# Fitting a minibinder to a Sel1 repeat protein

The binding site on this Sel1 repeat family protein, from an unclassified Rhodoferax, poses a problem of mixed chemistry. Its helices and loops place aromatic and aliphatic groups beside amides and positive charges, so a binder must cover nonpolar surface while leaving polar groups with either a partner or access to water.

The target sequence is: MKRMLILGMAVLTLGVSFSRASPAENAVAGQEQADHAKELQQLRPLADEGNAIAQFNLGVMYDVGRGVAQDYAQAVHWYRLAAMQGHAAAQFNLGGMYAQGQGLPQDFVRAHLWFNLAAVAGYAGAAKNRNSIARLMNPQQIDEAQKMARACQQRNFNECD

The starting binder, 63 residues long, is: MSNLKLIKSKFPKQGKTGFVAIDPKDPKAKEKLTKEVEEYIEDFGVDPEEAKKIIEQSLKDLE

The predicted pose of the binder on its target:
Amino acid sequence: MKRMLILGMAVLTLGVSFSRASPAENAVAGQEQADHAKELQQLRPLADEGNAIAQFNLGVMYDVGRGVAQDYAQAVHWYRLAAMQGHAAAQFNLGGMYAQGQGLPQDFVRAHLWFNLAAVAGYAGAAKNRNSIARLMNPQQIDEAQKMARACQQRNFNECD
Amino acid sequence: MSNLKLIKSKFPKQGKTGFVAIDPKDPKAKEKLTKEVEEYIEDFGVDPEEAKKIIEQSLKDLE
Repeated sequence: MKRMLILGMAVLTLGVSFSRASPAENAVAGQEQADHAKELQQLRPLADEGNAIAQFNLGVMYDVGRGVAQDYAQAVHWYRLAAMQGHAAAQFNLGGMYAQGQGLPQDFVRAHLWFNLAAVAGYAGAAKNRNSIARLMNPQQIDEAQKMARACQQRNFNECD
Repeated sequence: MSNLKLIKSKFPKQGKTGFVAIDPKDPKAKEKLTKEVEEYIEDFGVDPEEAKKIIEQSLKDLE
């Protein structure tokens, strides 16, 4: 009964694949650009309304330059909004932006803070990133970051950084 | 202060970055970096071709 999904998808795929010349490759590349631009147009209203998943996805698009020119300041903006709603992947990526100084000044205290919050949420790789950053910090910086993470979690991610 | 270098292992599919603090003068630096990056590869679940490129780039950045 449920094998119809596979047959339908295969038929559609075969119907599109017909030319291997440069025009066919250009058409596929152009469709991917249009798909990404359309994705951004669909995400933006949801992100503006406060949807954390949409905010995170829009942040990724600016971070990697998908469907829009790469813009780390915009990526930070959207990641922060999602992170302040408890979105673990956004907390992870915001920590990465602080660690690299991308879109904002480099700040290992705040990188540690956000990686720690993502690690508490169980996000894979977050504890490892937190520990790597900590090796470049002094004890006072680590203590500050840990205090900030505890306060941030107690405030349910309000006023964190 | 420590003589550690922060090596970035970029995973472009999701915009994720792994960080490894490594002593570049350690005679085992490349071996240690490779092992650390392989842990991120396992955590993030990337395909083998992407994994090879990430390890190669991370080792290049160690230099």

All structures and binding effects described here come from computation rather than experiment. In each round, a script edits the baseline, which is the best binder design so far.

## Round 1: K8N/G18Q/D43Q

K8N/G18Q/D43Q gives a much poorer predicted binder. In the baseline, binder K8 on the first strand rests against target Q100. G18 on the second strand grazes target N129, and D43 on the first helix grazes target A124 and G125. The variant cannot be placed reliably, so its contacts are unknown and no single edit can be blamed.

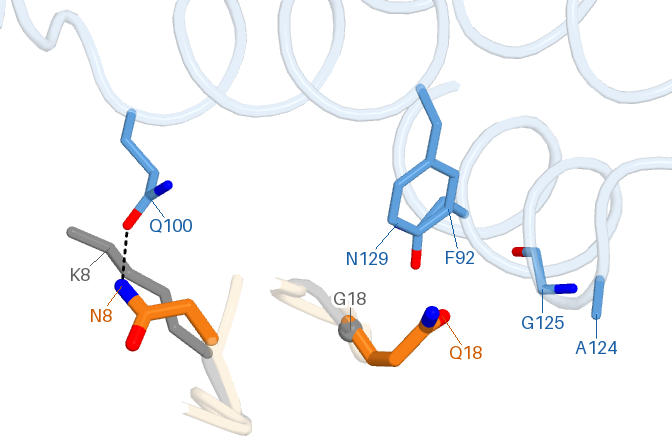
K8N and G18Q are shown with target F92, Q100, A124, G125 and N129, with old side chains gray, new ones orange and target residues blue. Here and below, any dashes link polar atoms that lie close in one sampled model; the discussion ignores those that don't recur across predictions.

## Round 2: L6P/F19W/E36S

With L6P/F19W/E36S, the design is a far poorer predicted binder. Binder L6 normally meets target F108, I133 and L136, while F19 nestles among target G96, A99, Q100, F115, N129 and I133. Binder E36 forms a salt bridge with target K128. No dependable complex emerges after the edits. A disrupted strand, an oversized ring or the lost charge could each contribute.

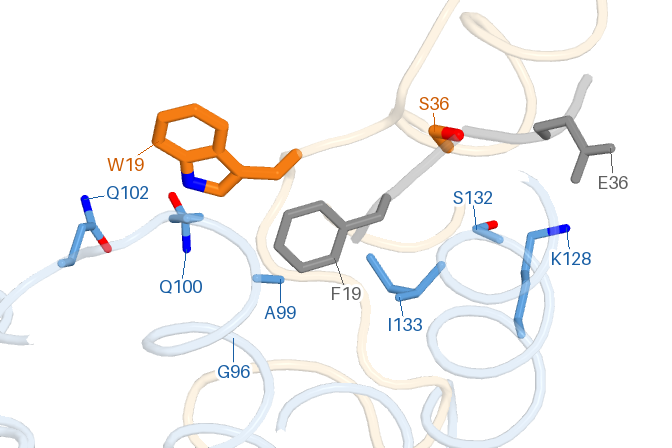
F19W and E36S, laid onto the earlier design's pose, appear with target G96, A99, Q100, K128 and I133.

## Round 3: T17L

T17L yields about as good a predicted binder and is not kept. This second-strand position hydrogen-bonds to target N129 through its backbone, which leucine also supplies. The binder shifts, trading some contacts for others: K8 gains a hydrogen bond to target Q100, for example, while K16 loses one to target Y123.

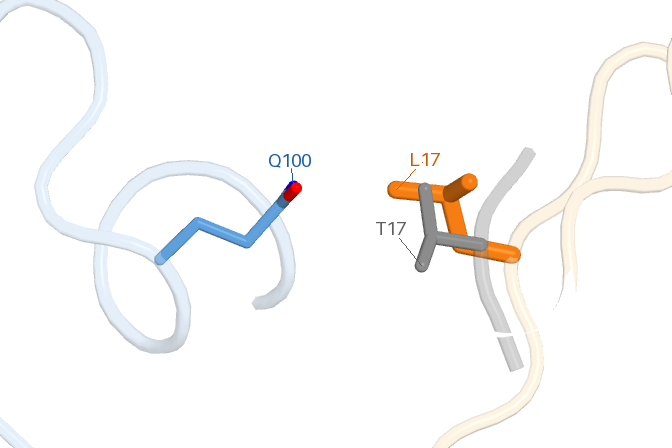
T17L is shown with target Q100.

## Round 4: A21P

A21P makes a much poorer predicted binder. On the second strand, A21 lies against target R135 and hydrogen-bonds to it through the backbone. Proline lacks an amide hydrogen and restricts backbone shape, so it probably distorts this stretch, although the variant's placement is too uncertain to show how.

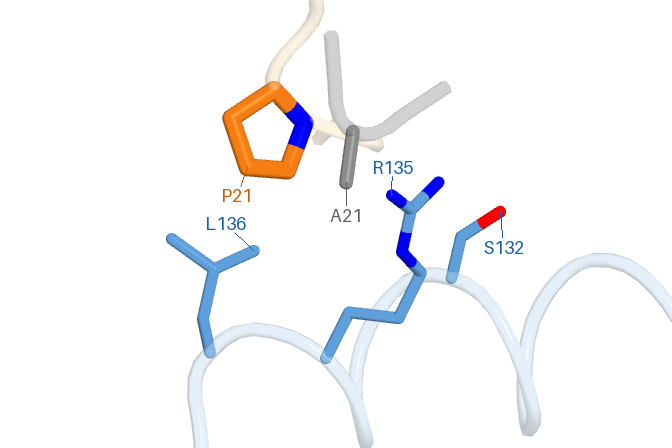
A21P, laid onto the earlier design's pose, appears with target S132, R135 and L136.

## Round 5: G18A

G18A produces a better predicted binder and becomes the baseline. Alanine, like glycine, only brushes target N129, so direct contact does not explain the gain. The methyl group may steady the second strand by limiting its flexibility. Elsewhere, the salt bridge to target K128 passes from binder E36 to D43, and F19 loses contact with target I133.

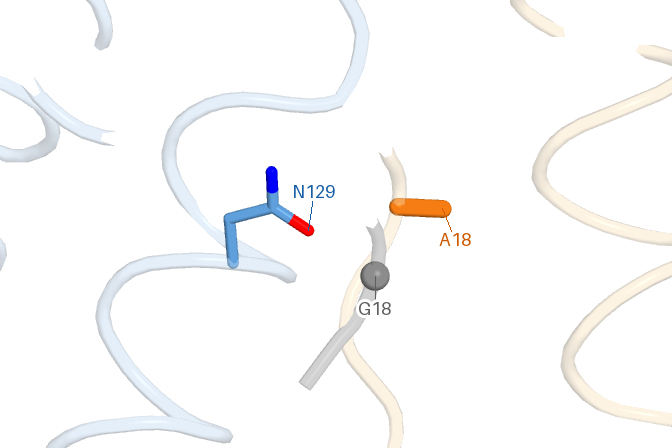
G18A is shown with target N129.

## Round 6: L6G

The L6G variant is a far poorer predicted binder. Leucine on the first strand sits against target I133, whereas glycine scarcely reaches target L136. Binder F19 also changes partners, leaving target G96, Q100 and F115 for S132 and I133. This suggests that L6 both covers nonpolar surface and helps hold the ring in place.

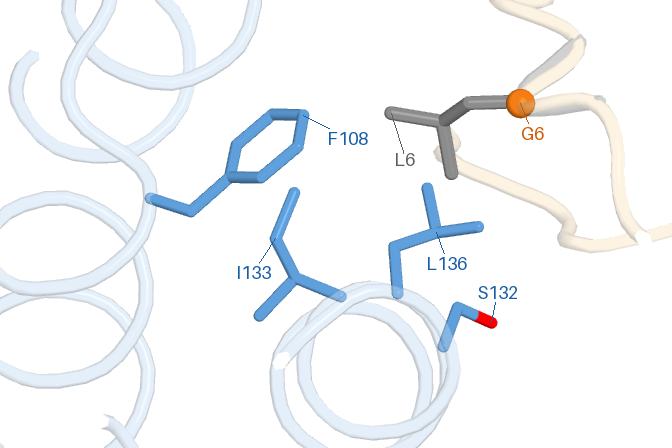
L6G appears with target F108, S132, I133 and L136.

## Round 7: E39L

E39L makes neither a better nor a poorer predicted binder, and the baseline stands. Both side chains lean on target K128 from the first helix. In this baseline the salt bridge belongs to binder D43, which may explain why the charge of E39 is dispensable.

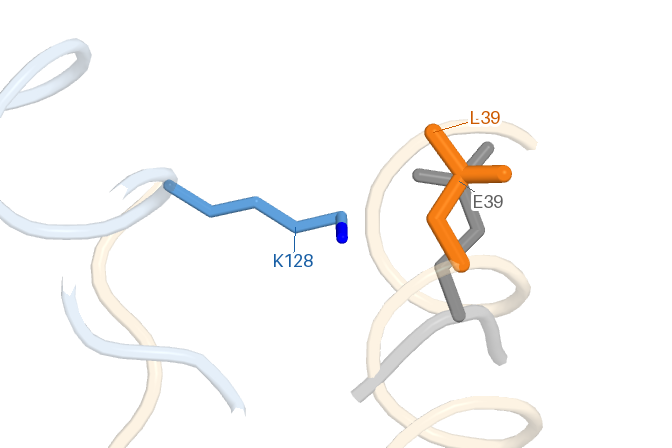
E39L is shown with target K128.

## Round 8: L6K/K8R/F44K

Together, L6K/K8R/F44K give a much poorer predicted binder. Before the edits, L6 contacts target I133, K8 contacts target Q100, and F44 on the first helix covers target A124 and G125. Afterward, no trustworthy arrangement is found. Replacing two nonpolar contacts with charged groups is plausibly costly, but the three effects cannot be separated.

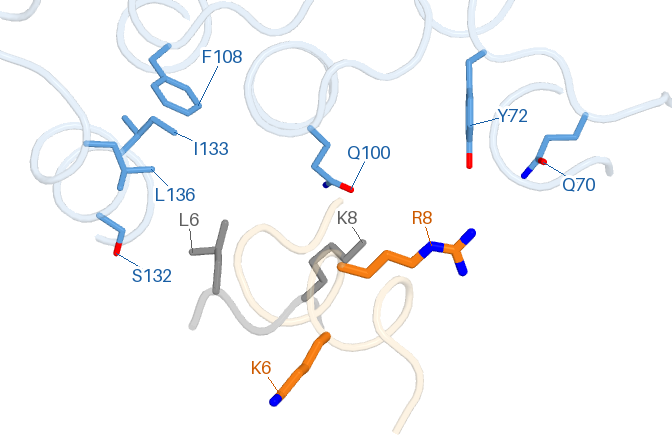
K8R and L6K appear with target residues including Q100, F108, I133 and L136.

## Round 9: L4F

L4F results in a comparable predicted binder and is set aside. From its loop, leucine contacts target R135. Phenylalanine reaches target L136 as well, and binder A21 picks up target S132. The added contact brings no clear benefit, perhaps because a loop so near the chain's end is mobile.

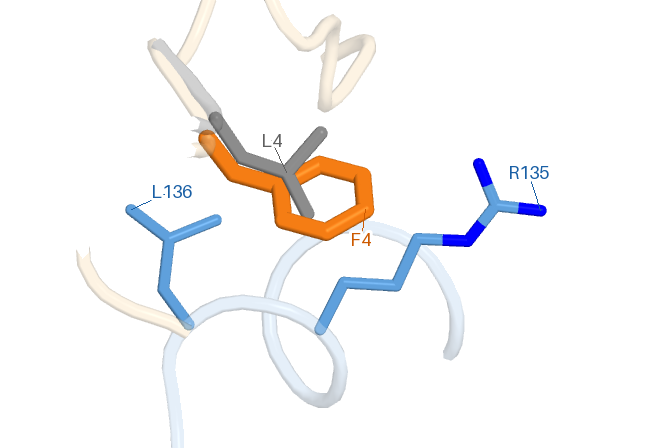
L4F is shown with target R135 and L136.

## Round 10: K13L

After K13L, the design is an essentially equivalent predicted binder, so K13 stays. Neither side chain makes lasting contact with the target from this loop, which probably leaves the added hydrophobic surface with nothing to cover.

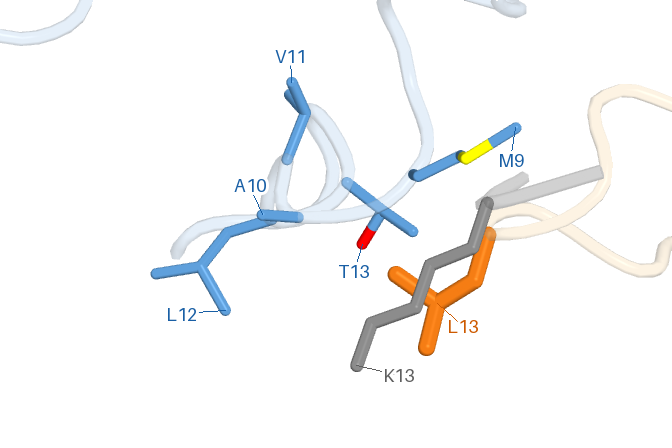
K13L appears with target M9, A10, V11, L12 and T13.

## Round 11: F44P

F44P leaves a far poorer predicted binder. The ring's contact with target A124 and G125 disappears, and the binder moves. Binder Y40 loses its hydrogen bond to the backbone of target N129, and D43 loses its salt bridge to target K128. New polar links to target D63, R66 and N93 do not compensate. Besides removing the ring, proline may deform the first helix.

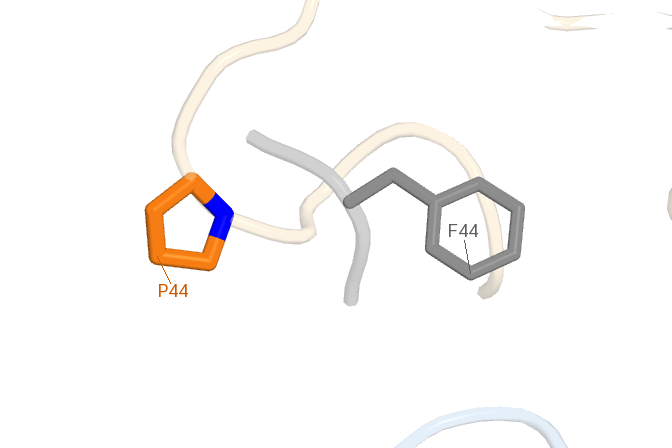
F44P is shown with the old binder laid onto the new pose and no target residue near enough to draw.

## Round 12: Y40L

A much poorer predicted binder results from Y40L. Tyrosine reaches from the first helix to target G125 and K128 and hydrogen-bonds to both the backbone and side chain of target N129. Leucine retains only the K128 contact, and binder D43 loses its salt bridge. The cost could come from losing the ring, the hydroxyl or both.

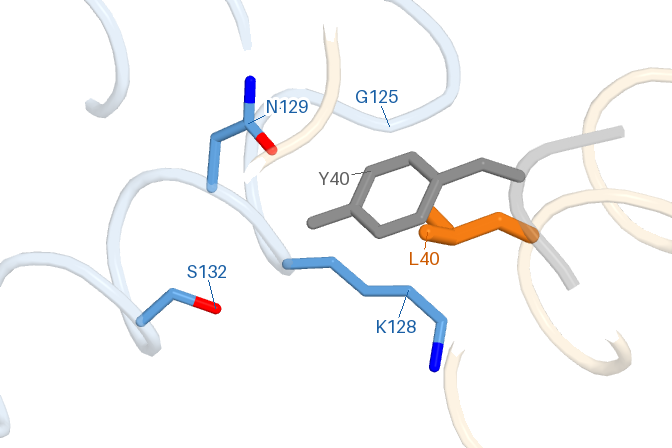
Y40L appears with target G125, K128, N129 and S132.

## Round 13: A18H

A18H turns the baseline into a far poorer predicted binder. Histidine skims target F92, G125 and N129 without settling against them. Meanwhile, binder Y40 loses its bond to the backbone of target N129, and F44 leaves target G125. The larger side chain seems to crowd the space these two aromatic residues use.

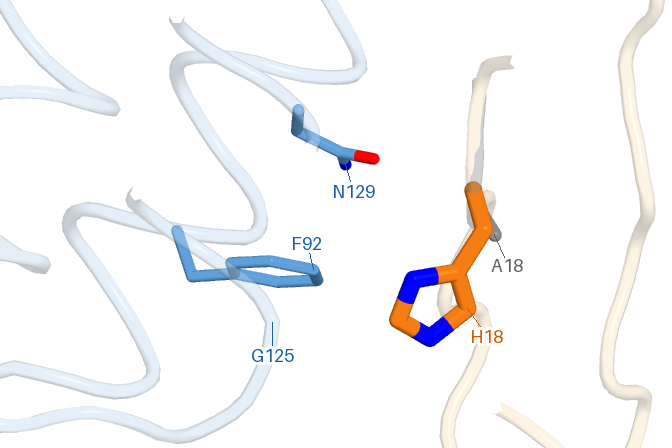
A18H is shown with target F92, G125 and N129.

## Round 14: L4Q/K10L/A18L

The L4Q/K10L/A18L variant is a much poorer predicted binder. In the baseline, L4 contacts target R135, K10 on the first strand has no regular target partner, and A18 just reaches target N129. The new complex is too uncertain to interpret. Crowding at position 18 would agree with round 13, but that edit is not isolated here.

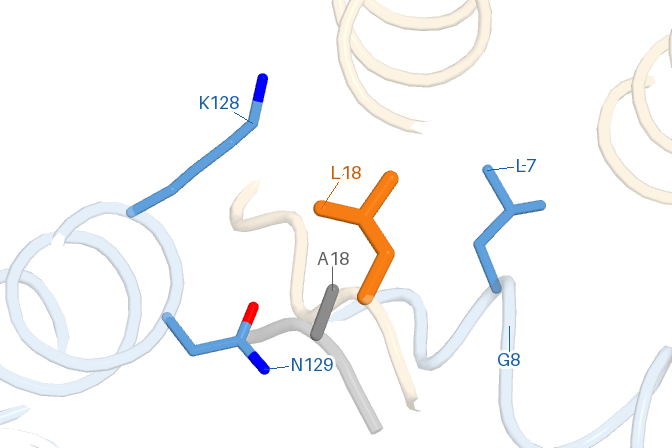
A18L appears with target L7, G8, K128 and N129.

## Round 15: G15S

With G15S, the design is a better predicted binder, and the edit joins G18A in the baseline. Glycine on the second strand makes only glancing contact with target N93. Serine forms a backbone hydrogen bond with that residue and rests against target V60, while binder F19 regains target I133. Since the new bond involves backbone, serine may help by ordering the strand and adding a little packing surface.

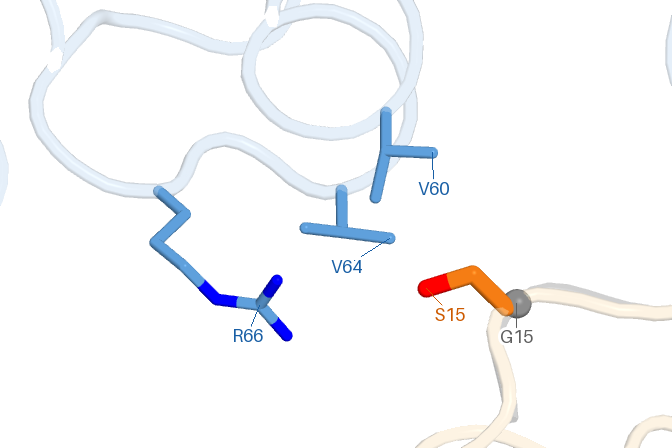
G15S is shown with target V60, V64 and R66.

## Round 16: K8A/Y40F/K53E

K8A/Y40F/K53E gives a better predicted binder, and all three edits are carried forward. A8 gives up most of the contact with target Q100. F40 still covers target G125, K128 and N129, but without tyrosine's hydrogen bonds. Position 53, on the binder's second helix, has no persistent target contact with either charge.

These contacts do not explain the gain, and no single edit earns the credit. Comparison with Y40L nevertheless suggests that the ring matters more than the hydroxyl.

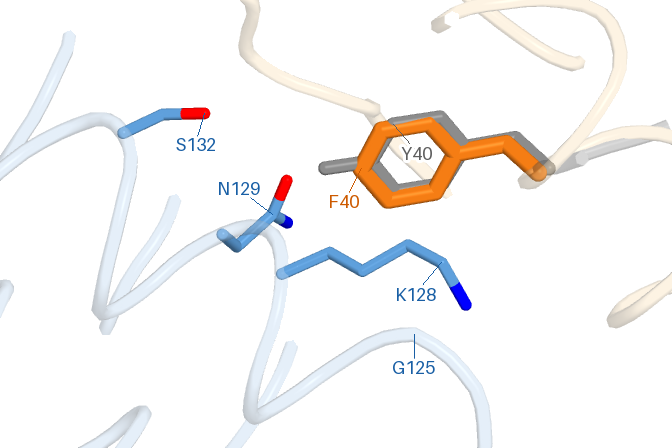
Y40F appears with target G125, K128, N129 and S132.

## Round 17: L4T

L4T leaves a similarly good predicted binder and is not adopted. Threonine trades leucine's packing against target R135 for light contact with R135 and L136, while binder L6 gains target S132. As with L4F, the amount of contact from this loop seems to matter little.

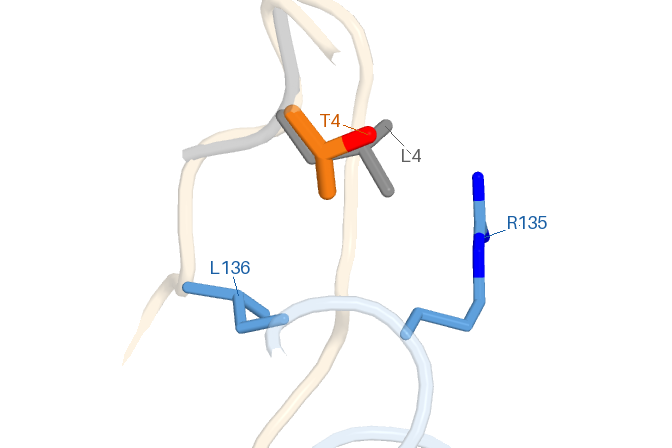
L4T is shown with target R135 and L136.

## Round 18: T17V

As a predicted binder, the T17V variant is about level with the baseline, which is retained. Valine keeps threonine's branched shape and the backbone hydrogen bond to target N129, and binder L6 adds contact with target S132. Together with T17L, this implies that the hydroxyl contributes little.

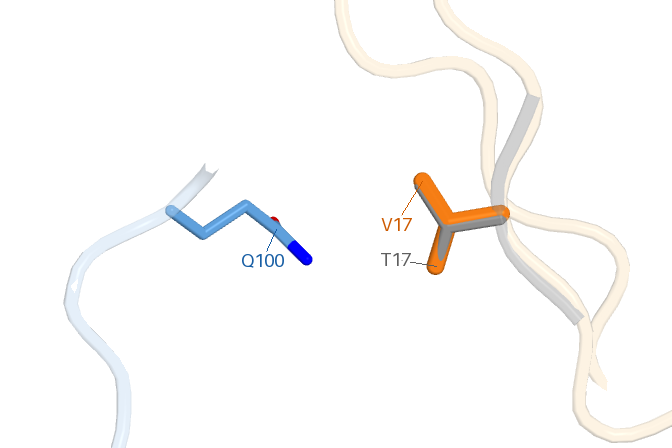
T17V appears with target Q100.

## Round 19: L4W/A18F/D43W

L4W/A18F/D43W produces a far poorer predicted binder and is discarded. Each new ring finds a surface: W4 on target R135 and L136, F18 on target F92 and G125, and W43 on target A124, G125 and K128. Binder E36 takes over the salt bridge from D43. However, F19 loses target I133, E39 loses target K128, and F40 loses target N129. The added bulk may displace better-fitting contacts, though its cost cannot be assigned to one edit.

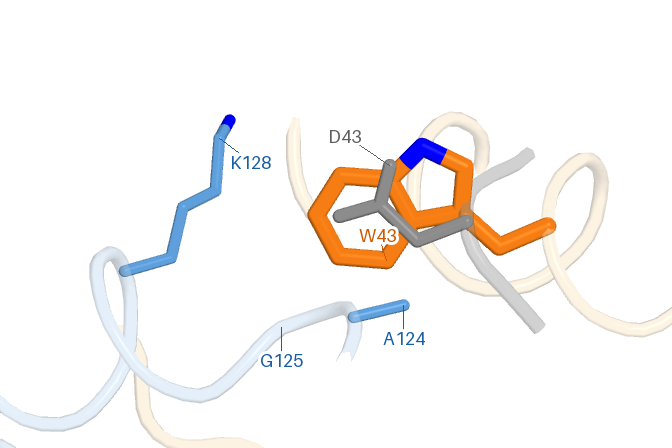
D43W is shown with target A124, G125 and K128.

## The resulting design

The best design is the baseline from round 16, carrying K8A/G15S/G18A/Y40F/K53E. It is a far better predicted binder than the starting design, and its interface is modelled with confidence.

Its sequence is: MSNLKLIASKFPKQSKTAFVAIDPKDPKAKEKLTKEVEEFIEDFGVDPEEAKEIIEQSLKDLE

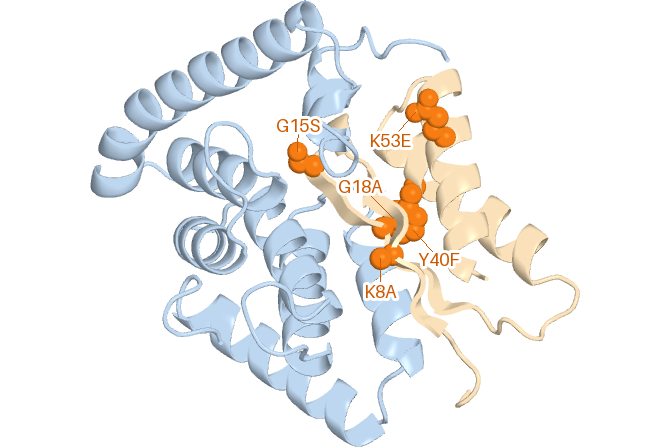
The whole final complex shows the target in pale blue and the binder in pale orange, with side chains that differ from the start as orange spheres.

## What this target wants from a binder

The predictions favor a strand held by backbone hydrogen bonds, running from binder S15 to target N93, T17 to target N129, F19 to target N129 and S132, and A21 to target R135. Along it, small side chains do better than glycine, with serine at 15 and alanine at 18. Binder K16 adds contact with target F92 and Y123, although it is never edited.

Around this strand, the predictions favor nonpolar packing: leucine at 6 against target F108, I133 and L136, an aromatic ring at 40 over target G125, K128 and N129, and phenylalanine at 19 and 44. The case for those two phenylalanines is less direct, since F19 changes only alongside other edits and the only isolated replacement of F44 is proline. An acidic residue on the first helix, here D43, pairs with target K128. Binder positions 4, 13, 17 and 39 tolerate the single edits tried.

The predictions argue against proline in the contacting strands or helix, against stripping the side chain from position 6 or the ring from position 40, and against bulk at position 18. They favor modest additions that preserve the existing fit over large side chains that simply touch more of the target.